# Design review: a minibinder against a ClpX-type ZB domain-containing protein

## The starting design and how it sits

The starting design is a 77-residue minibinder that lays its first helix against a ClpX-type ZB domain-containing protein from Enterobacteriaceae. All structures and outcomes described here are model predictions, and none is an experimental measurement.

Target sequence, possibly a single domain of the protein: MPSLTFSPKYIGFQEYQPDPEDLCSLCGGNFGKAAMIEGKDKIHICMECVDLLGVIKKERDDKRRDEAVTALHDEYFSHAPIDKVRDVLYELYDAIAAGKIPHIRID

Starting design: SKALVAFTIAKYVYDIMLRQSGLMPARPELERIIERYERRLDAARGSERRQARIVKEFARELERMYRRAEAAARARQ

Backbone model:
Amino acid sequence: MPSLTFSPKYIGFQEYQPDPEDLCSLCGGNFGKAAMIEGKDKIHICMECVDLLGVIKKERDDKRRDEAVTALHDEYFSHAPIDKVRDVLYELYDAIAAGKIPHIRID
Amino acid sequence: SKALVAFTIAKYVYDIMLRQSGLMPARPELERIIERYERRLDAARGSERRQARIVKEFARELERMYRRAEAAARARQ
Repeated sequence: MPSLTFSPKYIGFQEYQPDPEDLCSLCGGNFGKAAMIEGKDKIHICMECVDLLGVIKKERDDKRRDEAVTALHDEYFSHAPIDKVRDVLYELYDAIAAGKIPHIRID
Repeated sequence: SKALVAFTIAKYVYDIMLRQSGLMPARPELERIIERYERRLDAARGSERRQARIVKEFARELERMYRRAEAAARARQ
């Protein structure tokens, strides 16, 4: 009966002690130092964590944007249904965030 | 000041509204209204109450300008 058993000795498995600098500081994955972004204090961040942080940042930015548009509506346009002014307020927010509107800054 | 922030928001909102609604022929009138109220707000420096009143008048005039622009666009159809 053929057994497709992998013996560690036949395929060269060895006990491996990874260099700590080869491990991602956020997830612990062994990606190798050269494949990661190095930060202060020998922190290394793998590209998979970079992608996840990007998703988290986008979600937080979108939530902040939605909250700001709601606040703009409630403060300045409370007499109009928000669905009537939403696209205008999103464009206003984006212009403020891009620094295109003098005398107003987001936070 | 709160009045100046409200003024700035209103003028940019109405500029965006004219563009998104295809009412660009009204843009010169919007610019004239803005210039007139900028002068009034400058003349009322030092009085937040006067400036707040001026901004309320500004908002009402912008709304009237927008409604006129809508009516003019409908008549052209």

Near the start of the helix, binder Ala6, Thr8 and Ile9 cover a surface formed by target Tyr76 and Ile104. In the middle, binder Tyr12 rests on target Ile101, while binder Val13, Ile16 and Met17 gather around target Val88. Farther along, the chemistry turns polar: binder Arg19 forms a salt bridge with target Glu91, and binder Gln20 hydrogen-bonds to that glutamate and to the backbone of target Asp87.

Each step makes one mutation in the binder's first helix and is judged against the incumbent, the best design up to that point.

## The faces toward target Ile101 and Glu91

Step 1 is p.Tyr12Phe, and its predicted effect on binding is essentially null. Phenylalanine lies against target Ile101 just as tyrosine does. The two side chains differ only by a hydroxyl, which therefore seems to contribute little here. The starting design remains the incumbent.

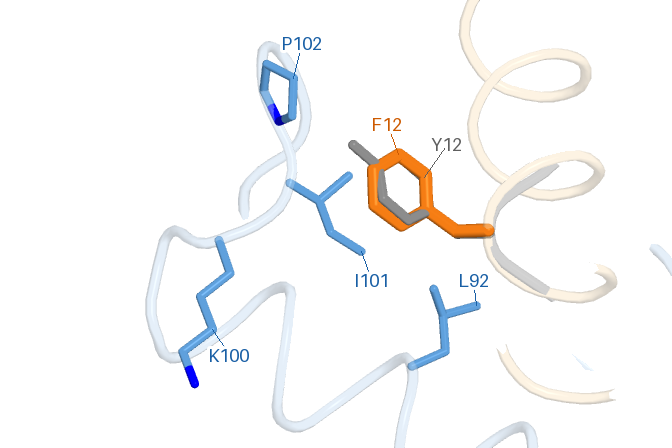
Close-up of p.Tyr12Phe, with the old side chain in gray, the new one in orange, and target Leu92, Lys100, Ile101 and Pro102 in blue. Dashes in these pictures mark polar contacts in a single prediction; the text follows the consensus of the predictions, so the two can differ.

If p.Arg19Asn is engineered into the binder, as in step 2, the target is expected to find it much the same partner. The shorter, neutral asparagine gives up the salt bridge to target Glu91 and finds no lasting contact. The binder also shifts: its Ala10, Tyr12 and Val13 pick up target Phe77, Leu92 and Leu89, respectively, while its Ile9, Val13 and Ile16 let go of target Tyr76, Phe77 and Glu91. The salt bridge may be worth little, or the repacking may offset its loss. Arg19 stays.

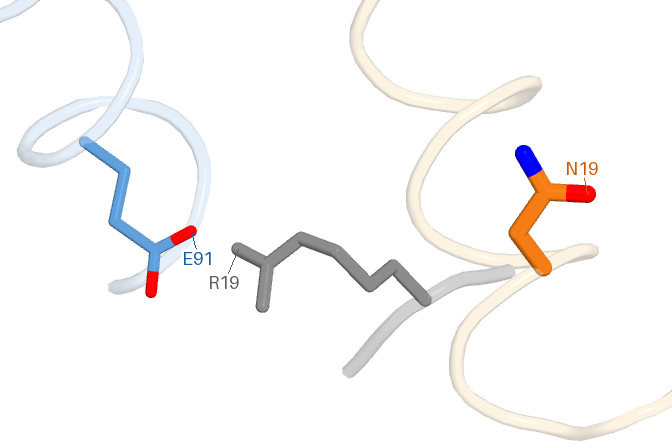
Close-up of p.Arg19Asn with target Glu91.

## The hydrophobic surface around target Tyr76, Phe77 and Ile104

Carrying p.Ile9Ser in step 3, the binder is predicted to be impaired in binding relative to the incumbent. Isoleucine spans target Tyr76 and Ile104, whereas the serine variant cannot be placed on the target with confidence. A small polar group is plausibly a poor substitute for a hydrocarbon side chain between these residues. Ile9 is retained.

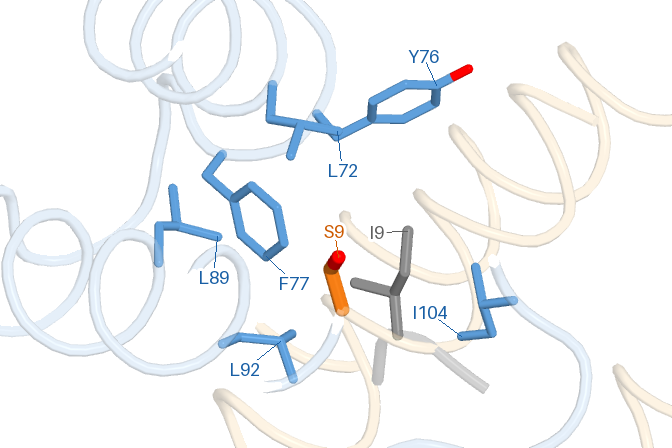
Close-up of p.Ile9Ser with target Leu72, Tyr76, Phe77, Leu89, Leu92 and Ile104.

In the model for step 4, p.Ile9Trp appears to leave the binder far worse at binding the target. Again there is no reliable pose to compare with isoleucine's packing on target Tyr76 and Ile104. Hydrophobic character alone seems insufficient, and the rigid indole may simply be too large. Together with serine, this suggests a site suited to a medium-sized nonpolar residue. The incumbent stands.

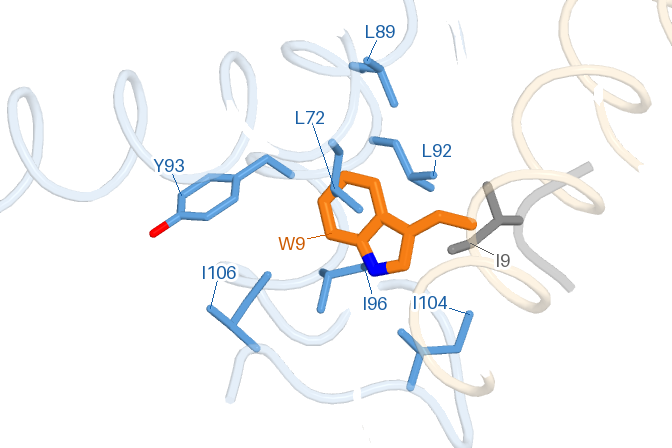
Close-up of p.Ile9Trp with target Leu72, Leu89, Leu92, Tyr93, Ile96, Ile104 and Ile106.

Consider p.Val13Ala, step 5. Relative to the incumbent, predicted affinity is raised. Valine touches target Phe77 and Val88, and alanine keeps only Phe77. Elsewhere, however, binder Leu4 now meets target His103, binder Val5 meets target Ile104, and binder Tyr12 extends to target Pro102. A reasonable inference is that the smaller side chain lets the helix settle against this target loop. The Ala13 variant becomes the incumbent.

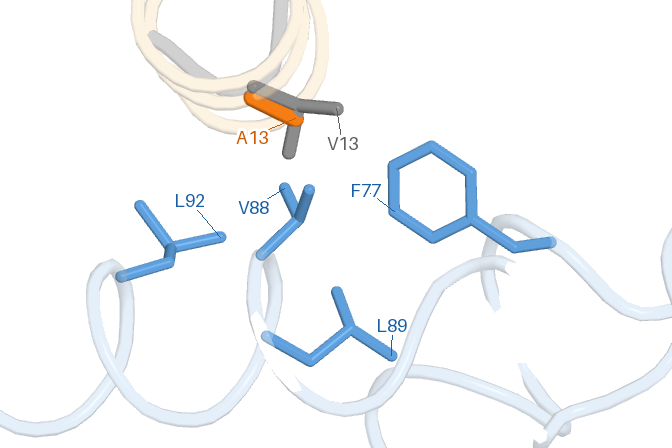
Close-up of p.Val13Ala with target Phe77, Val88, Leu89 and Leu92.

In step 6, the computed effect of p.Val5Ile on binding is neutral. Both side chains are beta-branched and nonpolar, and both sit against target Ile104. The extra carbon finds no additional partner, and the incumbent keeps Val5.

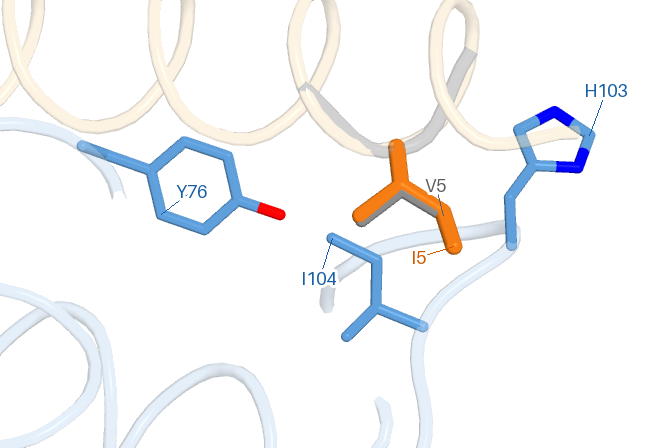
Close-up of p.Val5Ile with target Tyr76, His103 and Ile104.

## The target's acidic patch and its Ile101 to Ile104 loop

The prediction for p.Gln20Ile, step 7, puts its effect on binding as strongly unfavorable. Glutamine lies against target Asp87 and Val88 while hydrogen-bonding to the Asp87 backbone and to target Glu91. The isoleucine variant has no trustworthy bound arrangement. Its side chain cannot form those hydrogen bonds, and a branched hydrocarbon probably suits this acidic patch poorly. Gln20 stays.

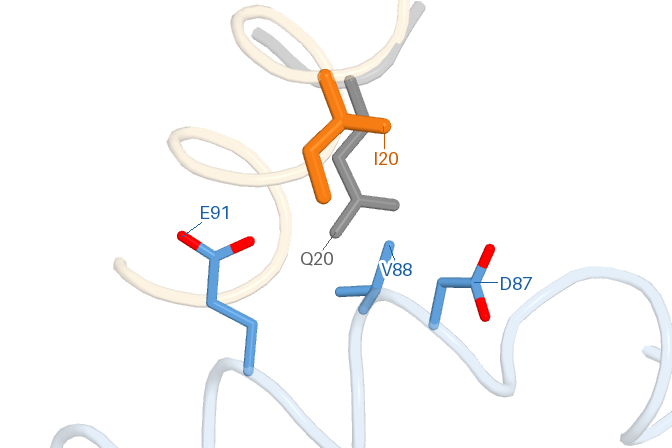
Close-up of p.Gln20Ile with target Asp87, Val88 and Glu91.

With p.Tyr12Ile built in at step 8, the target is expected to find the binder a much looser partner. The incumbent's tyrosine covers target Ile101 and Pro102, but with isoleucine the binder's position becomes uncertain. Since phenylalanine is tolerated, the likely loss is the flat aromatic ring, a shape that generally packs well against proline and aliphatic side chains. The mutation is set aside.

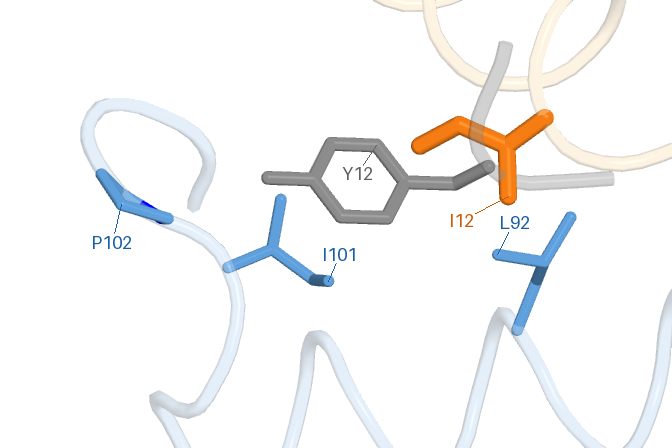
Close-up of p.Tyr12Ile with target Leu92, Ile101 and Pro102.

Carrying p.Val5Met in step 9, the binder is about unchanged in modelled binding. Methionine leaves valine's contact with target Ile104 and only grazes target Tyr76, and binder Leu4 comes away from target His103. That these losses carry no evident cost suggests that this end of the helix is peripheral to the interface. Val5 remains.

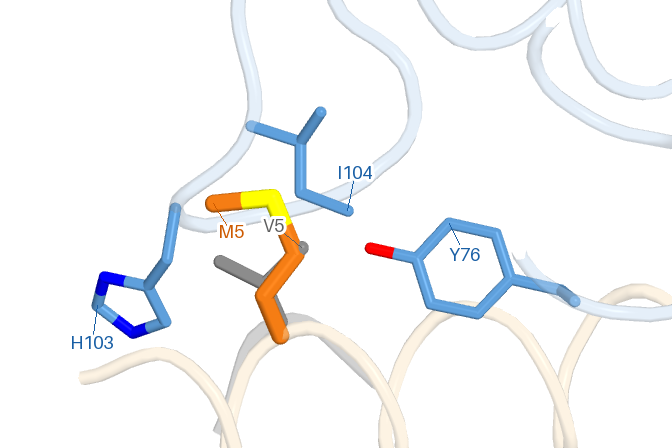
Close-up of p.Val5Met with target Tyr76, His103 and Ile104.

## The margins of the interface

As modelled in step 10, p.Asp15Leu appears to leave the binder better at binding the target. Neither aspartate nor leucine makes a persistent contact with the target, so the contacts do not explain the result. Leucine favors a helix more than aspartate does, and the mutation removes a negative charge from a helix that faces acidic target residues, but both explanations are conjecture. Leu15 joins Ala13 in the incumbent.

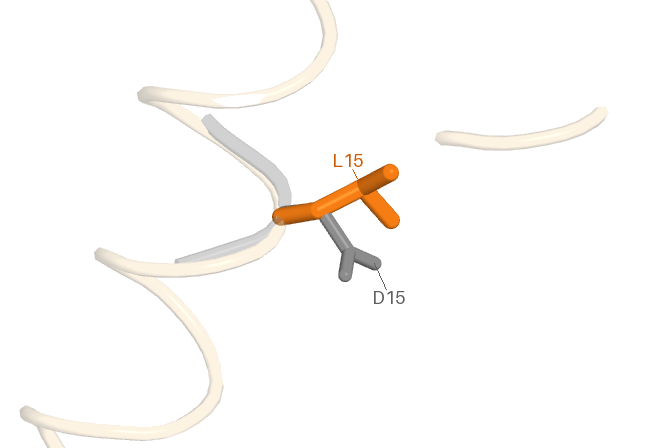
Close-up of p.Asp15Leu, with no target residue near enough to be drawn.

Take p.Val5Tyr, step 11. Against the incumbent, predicted affinity is lowered. Tyrosine still rests on target Ile104, as valine does, while binder Leu4 loses target His103. Methionine causes that same loss without a penalty, so it is unlikely to be the whole cause. A bulky, rigid ring may be harder to accommodate here than an aliphatic or flexible chain. The incumbent keeps Val5.

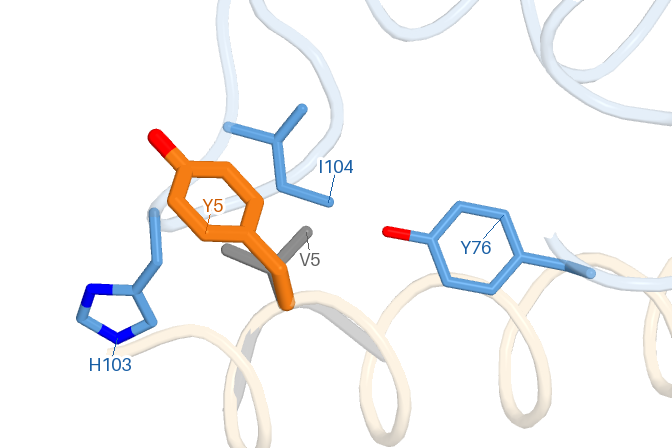
Close-up of p.Val5Tyr with target Tyr76, His103 and Ile104.

## The target helix from Asp87 to Leu92 and the neighboring loop

The predicted effect of p.Gln20Arg on binding, in step 12, is neutral. Arginine preserves the packing on target Asp87 and Val88 and replaces glutamine's hydrogen bonds with salt bridges to target Asp87 and Glu91. Binder Ile9 also loses a contact that it makes with target Leu92 in the incumbent. One set of polar interactions seems to substitute for another, and Gln20 is retained.

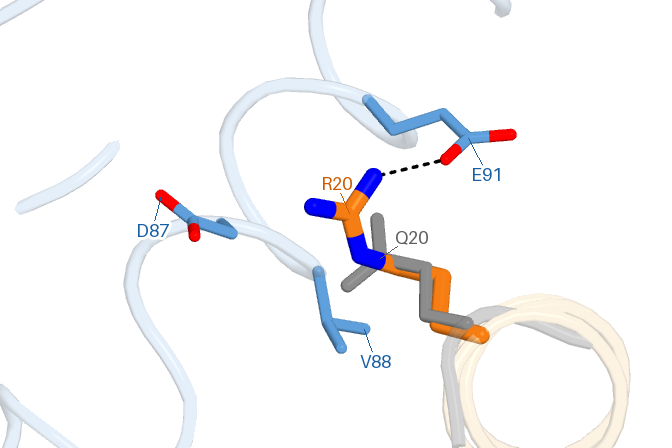
Close-up of p.Gln20Arg with target Asp87, Val88 and Glu91.

For p.Tyr12Val, step 13, the computed effect on binding is strongly unfavorable. Tyrosine's packing on target Ile101 and Pro102 gives way to a complex too uncertain to interpret. Valine is short and beta-branched, and presumably cannot supply the reach or broad surface of a ring, in agreement with the isoleucine result. Tyr12 stays.

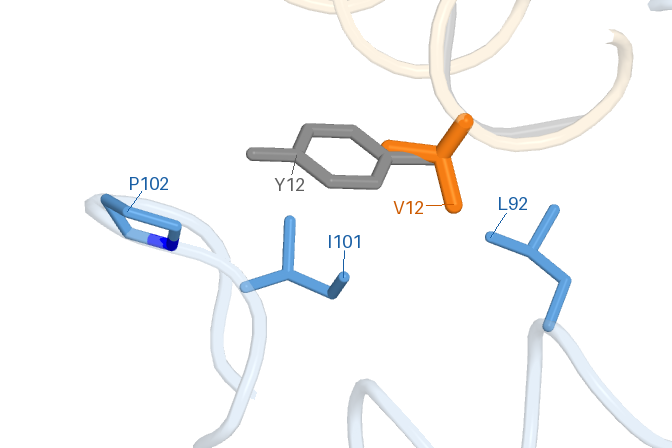
Close-up of p.Tyr12Val with target Leu92, Ile101 and Pro102.

If the binder takes p.Gln20Ser, as in step 14, the target is predicted to find it a looser partner. Serine merely brushes target Val88, and glutamine's hydrogen bonds to target Asp87 and Glu91 are gone. Serine is polar but apparently too short, which suggests that this position needs length as well as hydrogen-bond donors. The incumbent is unchanged.

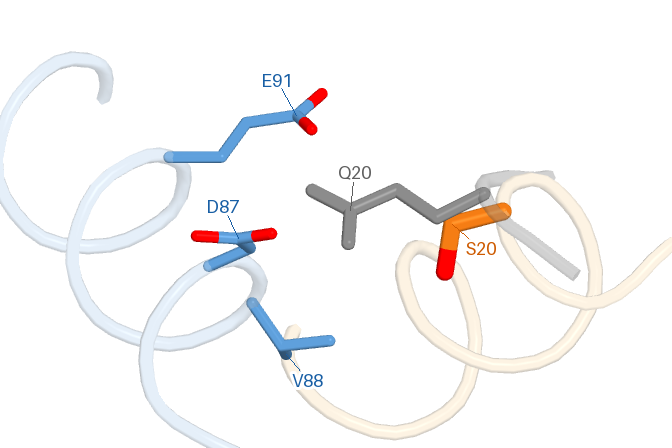
Close-up of p.Gln20Ser with target Asp87, Val88 and Glu91.

Carrying p.Ile16Thr in step 15, the binder is severely impaired in predicted binding. Isoleucine lies across target Val88, Glu91 and Leu92, and threonine keeps Val88 and Glu91 but no longer reaches Leu92. The branched shape survives, so the penalty probably comes from shortening the side chain and placing a hydroxyl in largely nonpolar surroundings. Ile16 is kept.

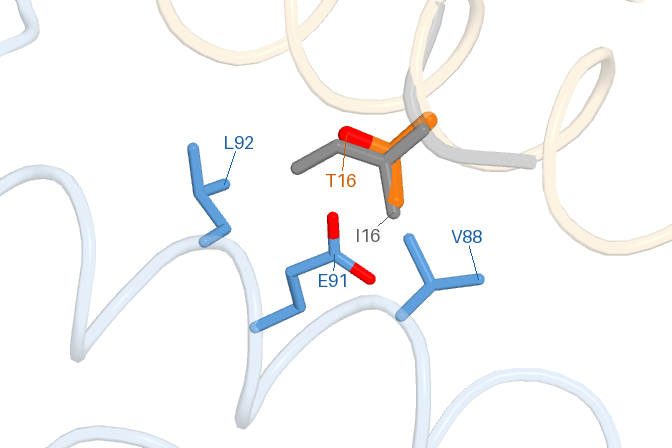
Close-up of p.Ile16Thr with target Val88, Glu91 and Leu92.

In the model for step 16, p.Tyr12Met appears to leave the binder far worse at binding the target. Methionine holds on to target Ile101 but misses Pro102, and binder Ile9 parts from target Leu92. Because methionine is unbranched, beta-branching alone cannot account for the losses at position 12. A need for an aromatic ring fits all the variants at this site, and the incumbent keeps its tyrosine.

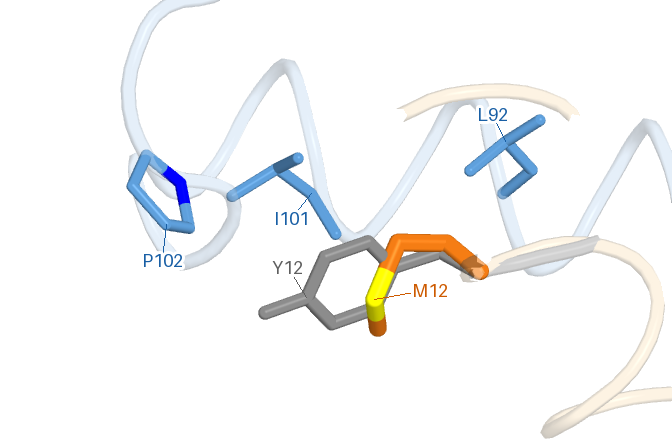
Close-up of p.Tyr12Met with target Leu92, Ile101 and Pro102.

## The flanks at target Tyr76, Asp87 and Ile104

Consider p.Ala10Tyr, step 17. Relative to the incumbent, computed affinity is raised. Alanine has no consistent contact with the target, whereas tyrosine lies against target Tyr76 and Phe77 and hydrogen-bonds to the Tyr76 backbone. Target Phe77 also gains binder Tyr14 as a partner and loses binder Ile9. The gain plausibly comes from this aromatic cluster and its hydrogen bond, although no variant separates the ring's contribution from the hydroxyl's. Tyr10 is carried forward with Ala13 and Leu15.

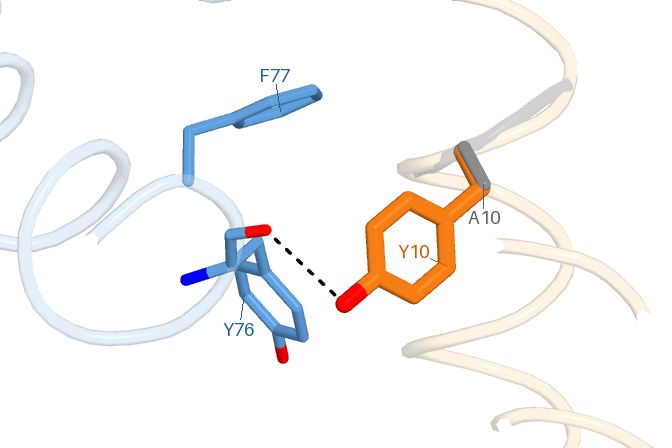
Close-up of p.Ala10Tyr with target Tyr76 and Phe77.

Step 18 applies p.Gln20Arg to this new incumbent, and the predicted effect on binding is again neutral. Here glutamine hydrogen-bonds to the backbones of target Asp87 and Val88, as well as to target Glu91. Arginine exchanges these bonds for salt bridges to Asp87 and Glu91 and keeps the same packing. The cost of stripping water from charged groups may cancel what the ion pairs offer. Gln20 remains.

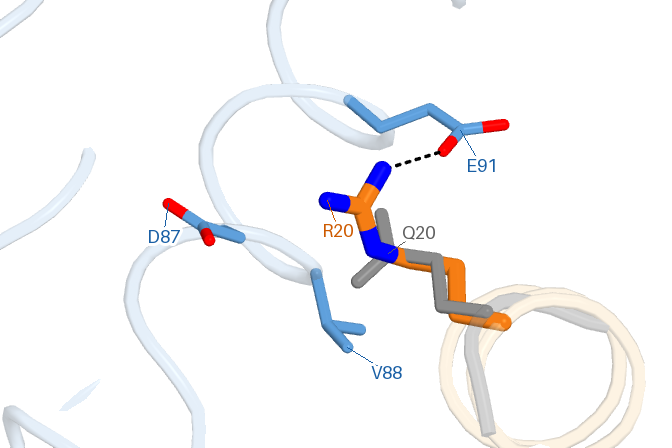
Close-up of p.Gln20Arg with target Asp87, Val88 and Glu91.

The prediction for p.Thr8Val, step 19, gives its effect on binding as essentially null. Valine replaces threonine's hydroxyl with a methyl group, and both residues lean on target Ile104. The contact seems to depend more on their shared shape than on polarity. Thr8 stays.

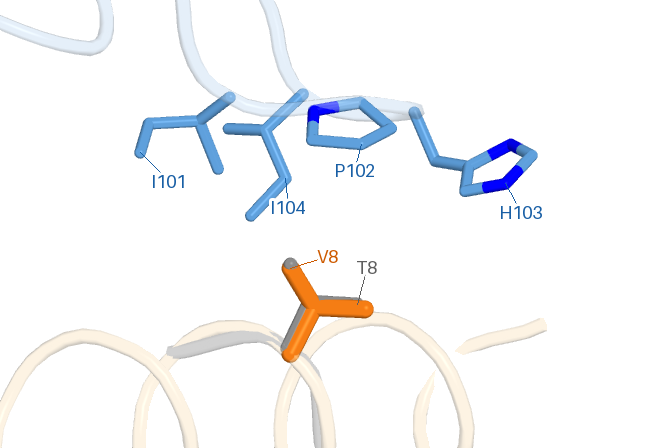
Close-up of p.Thr8Val with target Ile101, Pro102, His103 and Ile104.

## The interface as a whole

The best design in the series carries p.Ala10Tyr, p.Val13Ala and p.Asp15Leu. It is predicted to bind far better than the starting design, and its interface is modelled with confidence.

Final design: SKALVAFTIYKYAYLIMLRQSGLMPARPELERIIERYERRLDAARGSERRQARIVKEFARELERMYRRAEAAARARQ

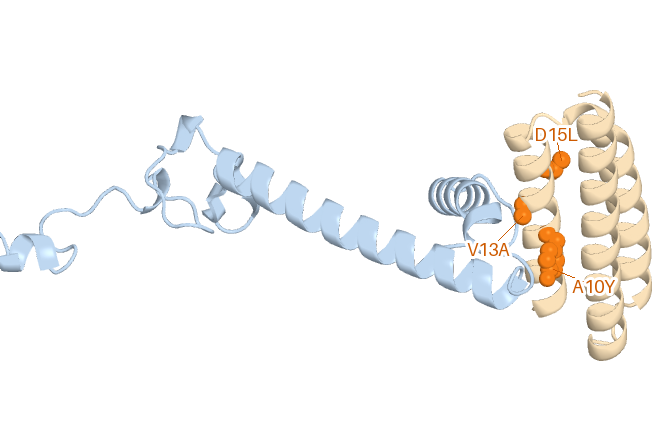
The whole final complex, with the target in pale blue, the binder in pale orange, and the side chains that differ from the start as orange spheres.

The predictions favor a helix whose nonpolar core is carried by binder positions 9, 12 and 16. Position 9 suits a medium-sized hydrophobic residue, with isoleucine meeting target Tyr76, Leu92 and Ile104. Position 12 calls for an aromatic ring, tyrosine or phenylalanine, facing the target loop at Ile101 and Pro102. Position 16 suits a nonpolar side chain long enough to reach target Leu92 as well as Val88. Beyond this core, binder position 20 needs a long hydrogen-bond donor, glutamine or arginine, for target Asp87 and Glu91.

Around those anchors, the models prefer a small alanine at binder position 13 and a tyrosine at position 10, against target Tyr76 and Phe77. They also prefer leucine to aspartate at binder position 15, for reasons the contacts do not reveal. There is latitude elsewhere in the binder: position 5 accepts valine, isoleucine or methionine, position 8 accepts threonine or valine, and position 19 accepts asparagine in the starting design, though with a shifted pose.

The binder changes that the predictions argue against most strongly are tryptophan at position 9, a nonaromatic residue at 12, threonine at 16 and isoleucine at 20. Serine at 9 or 20 and tyrosine at 5 carry smaller but clear predicted costs.